A methionine sits on a helix in the middle of the site we are looking at, offering a greasy, flexible side chain with charged residues close by. It belongs to our target, a response regulator receiver domain-containing protein from Pseudorhodoferax, and facing it is a 92-residue minibinder. The structures and the effects on binding that follow all come from computation, and none has been measured.

Here is the target: MHSHSAFAYKGGPSRSLASSEASLPNDSGLSPMPQRVFLVEDNPLIRQTMTEMLEDVAGACVVAWADSEQPAIAQMRREPWDVALVDLFLREGSGLGVARAFMQRAAHQRLYVVTNYATPDIRERCMRQRVDGVFDKSTELDRLLAALEHGDSA

And here is the starting binder: DEEREEIRRARKRFLSLFVEFKRAFPEAESGPGIDERDSKLFRVFLRLAKALLKLMEEVEKGDDDDETRRDFIEFARFLIRLARIFLPLLRR

Predicted starting complex, target first:
Amino acid sequence: MHSHSAFAYKGGPSRSLASSEASLPNDSGLSPMPQRVFLVEDNPLIRQTMTEMLEDVAGACVVAWADSEQPAIAQMRREPWDVALVDLFLREGSGLGVARAFMQRAAHQRLYVVTNYATPDIRERCMRQRVDGVFDKSTELDRLLAALEHGDSA
Amino acid sequence: DEEREEIRRARKRFLSLFVEFKRAFPEAESGPGIDERDSKLFRVFLRLAKALLKLMEEVEKGDDDDETRRDFIEFARFLIRLARIFLPLLRR
């Protein structure tokens, strides 16, 4: 499944922070690096909106995105990310499958499920996959953005 | 048809809400109690809402396929629900 719609949003105007260069010498006490976000969302309009809010309001950097389960899993294993935001309802596959694939992840990695229907049953099913949180995509987005606001340490 | 009528109704409802937010927010933005991040978030919302209203008009008249139309309706619902986050920020 190779020619899928897992587009790399960072293919746009690249602000490649040159992660190798940013490790550097002269920057003690400088501002922290923005959180690297992987976004799994199949609606391109919602995806663009969330990207703008994550970057303009929370100061995060959306480093990649995918619109379906298998491409998301494959690309999340290749891309460096700090936070994954995963929609449960995808046209192909399920965000629950993505969360399950990353039940074990690096200690710095956080995986949040974002969905339009965060019922208690849905929240329980997500928490069984050891996600770090479940947010209603529309009504709890402000809480999500606040949690991402400073990436490293506030 | 029924889908075009539903889109027309959604656009009218969303336009009414957009006008209320646009009228109220400049005053709330300059008043006490609104921080800079809430103002940034609302400006992004207004920009996207304006773009959505233009797209709704084009979709209403166009001949888009079913998938594109469903994405658009889902996006409109997302923005309408997101607007409810800002209702407390617009109270005086």

That methionine is the target's M53. It shares a mostly nonpolar surface with L45, I46, T49 and V57, bordered by polar loops that include N43, R91, N116 and the stretch from K137 to T139. The binder lays its second and third helices across this site. Each variant makes one mutation in the template, meaning the best design so far, and is judged against it. Mutated positions always belong to the binder.

We begin on the third helix with F78→W. The phenylalanine rests against the target's I46, T49, K137 and S138. With tryptophan the modelled interface improves, and this variant becomes the template. The new ring keeps I46, T49 and K137, reaches M50, and forms a hydrogen bond to the backbone of K137. Some neighboring contacts shift, and the binder's R81 loses its salt bridge to the target's D136. Tryptophan probably suits this spot because it offers both a broad face for the helix and a ring NH for the loop.

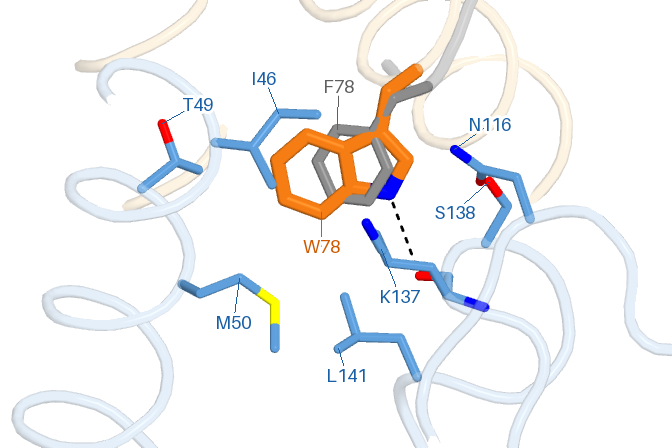
F78→W beside the target's I46, T49, M50, K137 and S138, with the old side chain gray, the new one orange and target residues blue. In every panel, a dashed line is a polar contact in that particular model; a bond that most other predictions lack is treated as absent in the text.

Two turns along, we have I85→S, at an isoleucine touching the target's S138 and T139. The modelled interface improves, so we carry the serine forward. It stays against T139 and makes a hydrogen bond to the backbone of S138, while the salt bridge from the binder's R81 to D136 returns. A small hydroxyl seems a better match for this polar loop than a branched hydrocarbon.

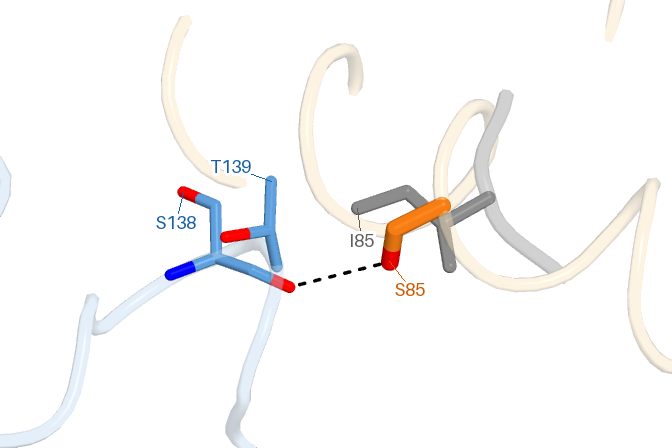
I85→S with the target's S138 and T139.

Now to the second helix and K40→V, where the lysine lies against the target's V57. Here the modelled interface deteriorates sharply, and we keep the template. Valine still touches V57, but the binder's R37 loses the target's A146, and its L41 loses M53. Valine branches close to the backbone and is less comfortable in a helix, so it may disturb the seating of its neighbors.

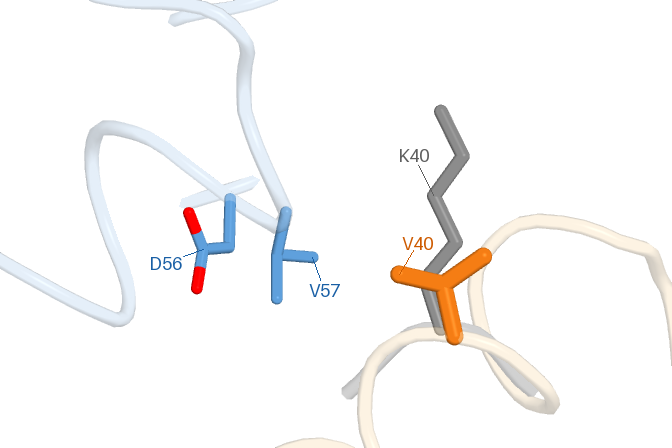
K40→V with the target's D56 and V57.

D64→E lengthens an aspartate in a binder loop, one that hydrogen-bonds to H4 near the target's N-terminus. The modelled interface is essentially unchanged, and the aspartate stays. Glutamate finds no lasting partner, which suggests that this outlying hydrogen bond contributes little.

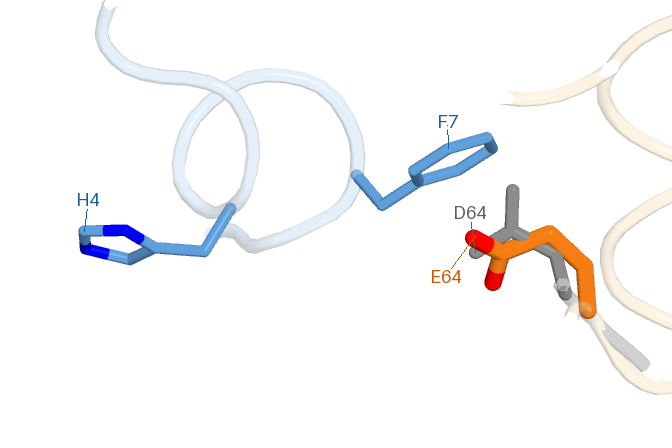
D64→E with the target's H4 and F7.

With F45→M we replace a second-helix phenylalanine that only grazes the target's M53. The result is a deterioration of the modelled interface. Methionine grazes M53 too, and the binder's R37 even gains a hydrogen bond to the backbone of D142, so the contacts don't explain the loss. Perhaps the ring helps support the binder's own core.

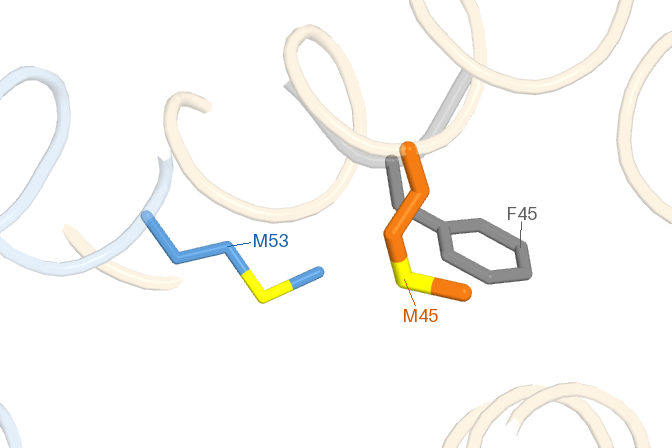
F45→M with the target's M53.

Near the end of the third helix, L89→F changes a leucine that just brushes the target's D142. The modelled interface deteriorates. Phenylalanine makes no consistent contact with the target, and the binder's R37, L41 and F75 lose touch with A146, M53 and T49, respectively. The ring may be nudging the helices out of position without contributing anything itself.

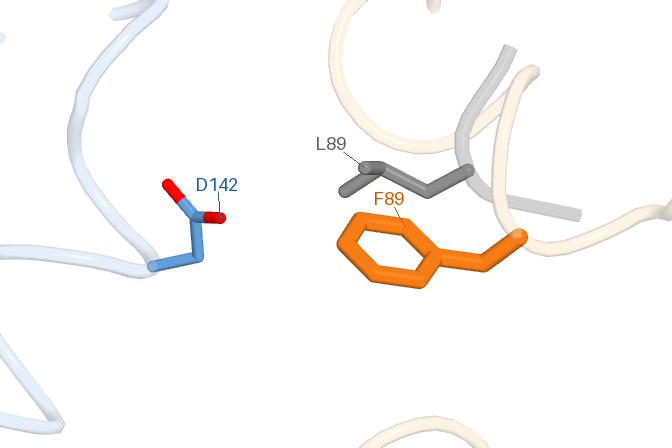
L89→F with the target's D142.

Consider E58→M, on the second helix, where the glutamate has no regular partner on the target. We see the modelled interface deteriorate badly. Methionine has no partner either, and the binder's V44 slips away from V57, which hardly accounts for so large an effect. The glutamate's charge might matter within the binder, but that is a guess.

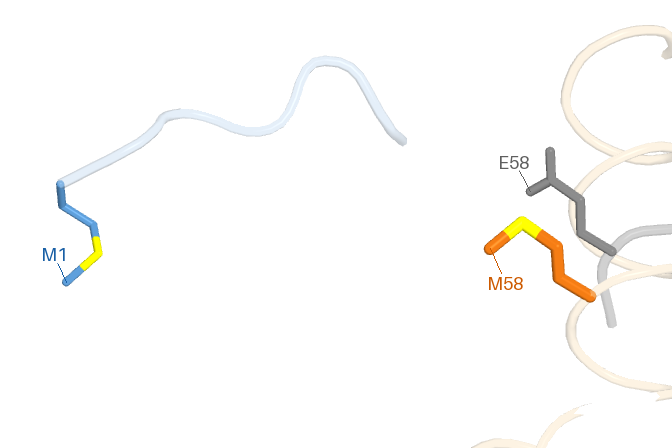
E58→M with the target's M1.

E74→Y takes us to a mixed environment on the third helix. This glutamate hydrogen-bonds to the target's N43 and touches I46, but also sits near the like charges of E41 and D42. The modelled interface holds about level, so the template stands. Tyrosine removes the like-charge pairing, keeps I46 and hydrogen-bonds to N116. It gives up N43, however, and the binder's F75 loses T49, so gains and losses plausibly cancel.

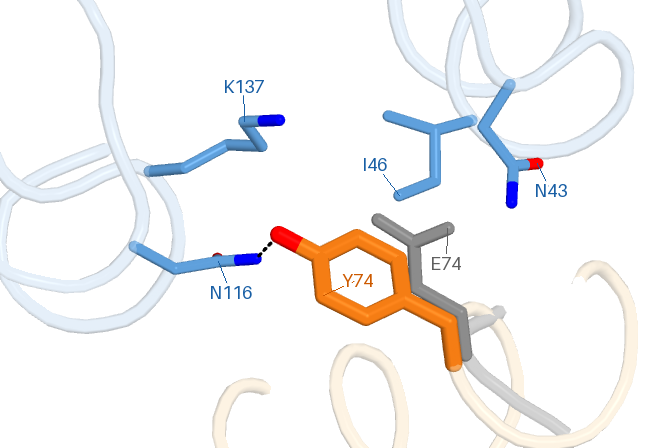
E74→Y with the target's N43, I46, N116 and K137.

F72→Y adds a hydroxyl to a third-helix ring that leans on the target's L45. This time the modelled interface deteriorates. The L45 contact survives, but the hydroxyl gains no hydrogen bond to the target, and the binder's L41, V44 and F75 let go of L145, V57 and T49, respectively. An unpaired polar group may be hard to accommodate here without shifting the helices.

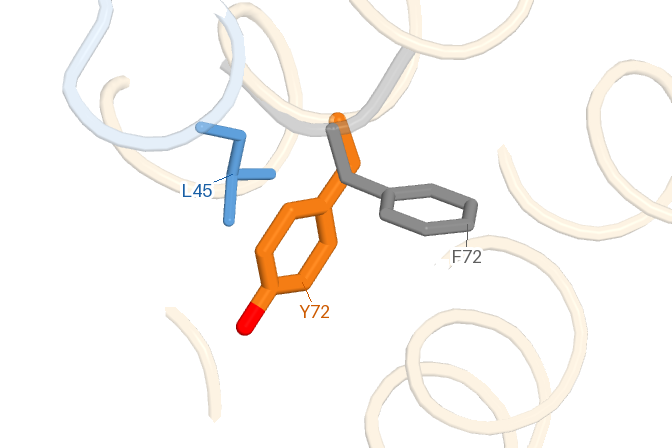
F72→Y with the target's L45.

Back on the second helix, L41→Y alters a leucine nestled among the target's M53, V57 and L145. Tyrosine makes the modelled interface deteriorate. It retains those partners and adds L141, while the binder's V44 loses V57. So touching more of the target is no guarantee of better predicted binding; leucine's shape probably fits this patch more closely.

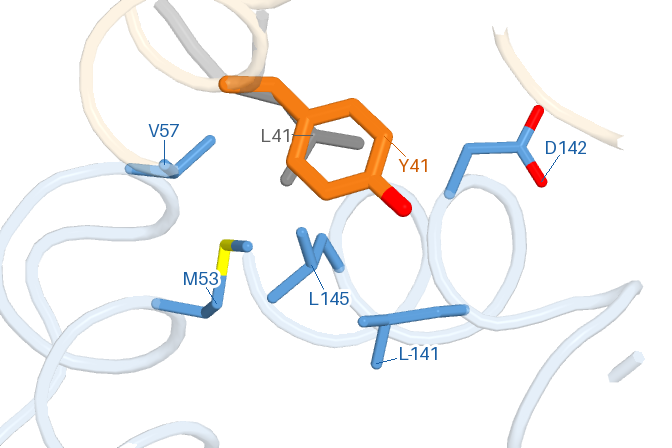
L41→Y with the target's M53, V57, L141, D142 and L145.

L82→I rearranges the branching of a third-helix side chain that meets the target's M53, S138 and L141. There is no appreciable change in the modelled interface, and leucine is retained. Isoleucine keeps S138 and L141 but not M53, and the binder's S85 loses its hydrogen bond to the loop. Either aliphatic shape appears adequate, although the contacts alone would suggest a cost.

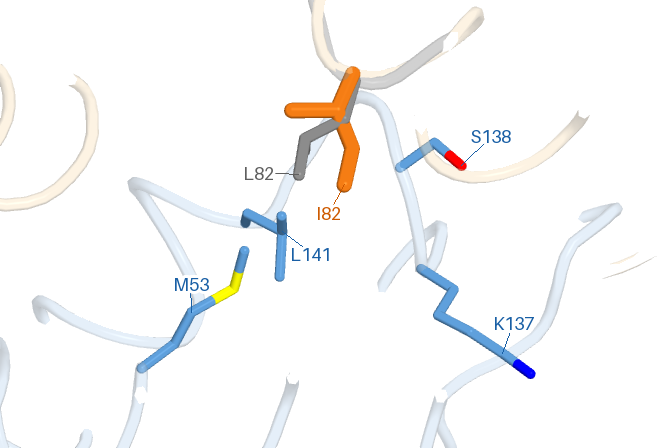
L82→I with the target's M53, K137, S138 and L141.

We return to the glutamate beside the target's N43, I46 and acidic pair with E74→M. The modelled interface comes out much the same, so glutamate remains. Methionine makes only glancing contact with N43. As with tyrosine, relief from charge repulsion may offset the lost hydrogen bond, leaving a position that tolerates quite different side chains.

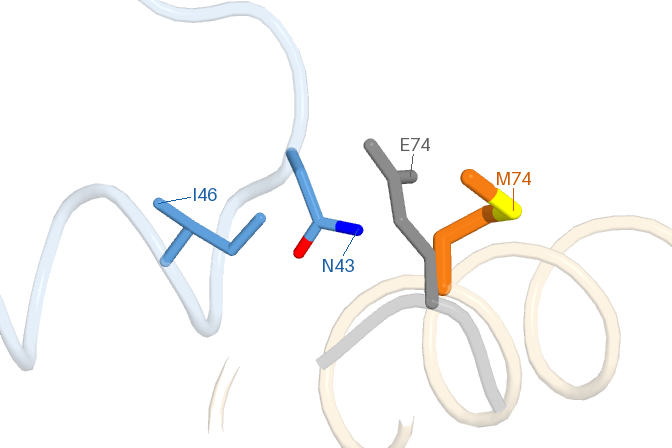
E74→M with the target's N43 and I46.

One turn earlier comes D71→N. This aspartate forms a salt bridge with the target's R91, rests against N43, and hydrogen-bonds to N43 through its backbone. The modelled interface improves, giving us a new template. Asparagine preserves the N43 interactions and now holds R91 by a hydrogen bond. Why would giving up a salt bridge help? Possibly a neutral amide is easier to bury near the target's acidic E41 and D42, while still satisfying the arginine.

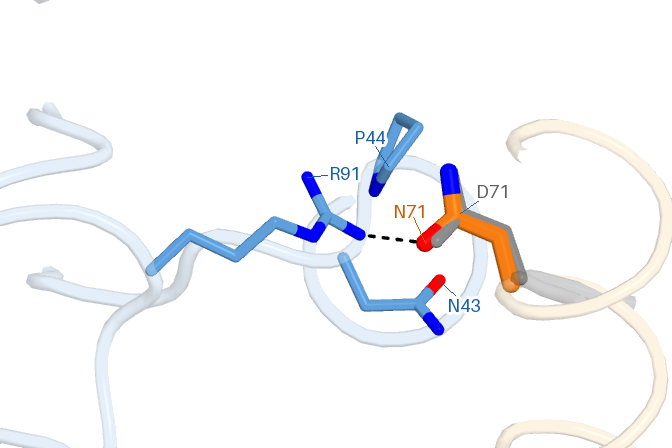
D71→N with the target's N43, P44 and R91.

F75→Y concerns the third-helix ring that covers the target's L45, I46 and T49. The modelled interface suffers a large deterioration. Tyrosine keeps those contacts and even hydrogen-bonds to T49. Over on the second helix, though, R37 loses both A146 and its salt bridge to E149, and L41 loses M53. Making room for the hydroxyl probably shifts the binder, costing more than the new bond returns.

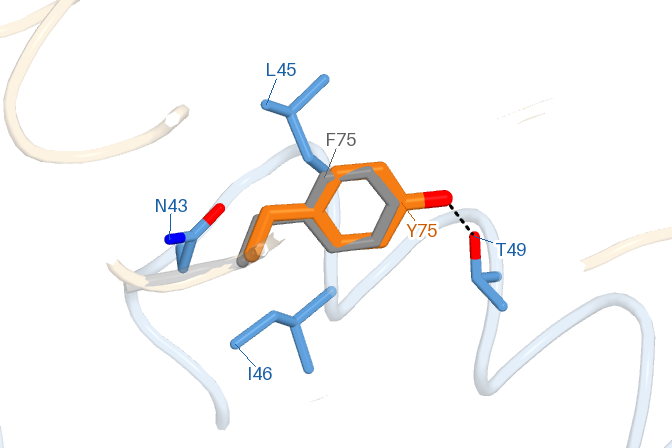
F75→Y with the target's N43, L45, I46 and T49.

W78→V revisits the tryptophan that spans the target's I46, T49, M50, K137 and S138 and bonds to the K137 backbone. With valine, the modelled interface deteriorates markedly. Only contact with K137 remains, and the hydrogen bond is gone. Taking valine, phenylalanine and tryptophan together, we can infer that this space rewards a side chain large enough to bridge helix and loop.

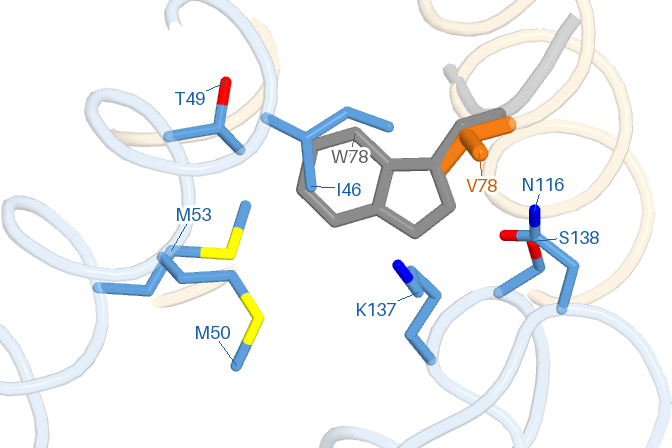
W78→V with the target's I46, T49, M50, M53, N116, K137 and S138.

L48→K puts a charge on the second helix, where leucine touches the target's T49. The modelled interface neither improves nor deteriorates noticeably, and we stay with leucine. Lysine keeps T49 and adds a salt bridge to E52. That pair may be worth little because water competes for it, and because the binder's R47 already engages E52.

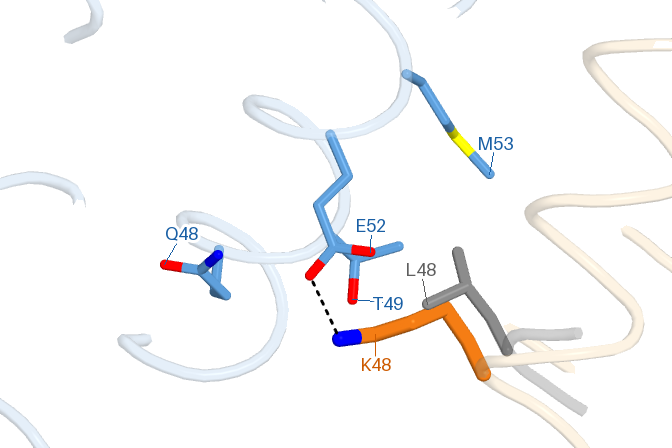
L48→K with the target's Q48, T49, E52 and M53.

L41→M brings us back to the leucine among the target's M53, V57 and L145. The modelled interface deteriorates, and the template is kept. Methionine holds no consistent contact with the target. Since both a flexible chain and an aromatic ring fare worse, leucine's compact, branched shape is probably what this patch favors.

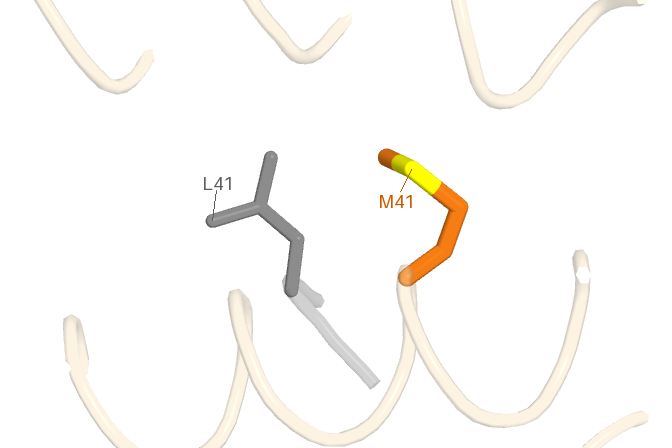
L41→M, with the old binder superimposed on the new pose and no target residue near enough to be drawn.

The best design overall therefore carries F78→W, I85→S and D71→N. Its modelled interface is far better than the one we started with, and is predicted with confidence.

Its sequence is: DEEREEIRRARKRFLSLFVEFKRAFPEAESGPGIDERDSKLFRVFLRLAKALLKLMEEVEKGDDDDETRRNFIEFARWLIRLARSFLPLLRR

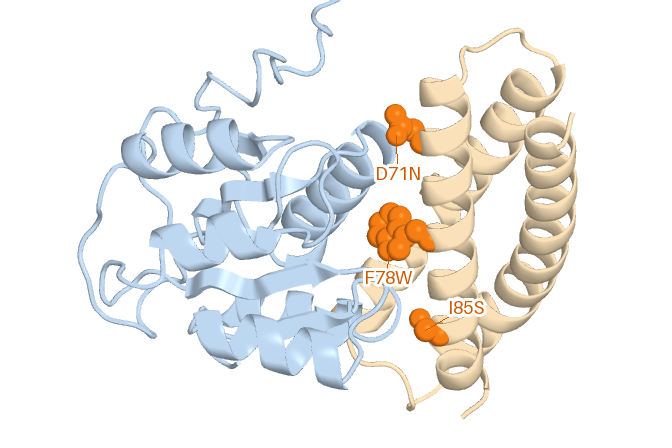
The whole final complex, with the target pale blue, the binder pale orange and the side chains that differ from the start as orange spheres.

So what does this target want from a binder? The predictions favor a nonpolar center: tryptophan at binder position 78, reaching from I46 and M50 to the K137 backbone, phenylalanines at 72 and 75 over the L45 patch, and leucine at 41 against M53, V57 and L145. Position 82 accepts leucine or isoleucine. At the loops they favor neutral hydrogen-bonding groups, with serine at 85 for S138 and asparagine at 71 for N43 and R91. The binder's R37, R47 and R81 supply salt bridges to the target's E149, E52 and D56, and D136, respectively, though none is tested by mutation here.

Positions 48, 64 and 74 tolerate the substitutions tried. The predictions argue against adding hydroxyls to the rings at 72 and 75, shrinking 78 to valine, or replacing leucine 41 with tyrosine or methionine. They also favor leaving the binder's K40, F45, E58 and L89 as they are, since even residues with little or no contact can matter to the modelled interface.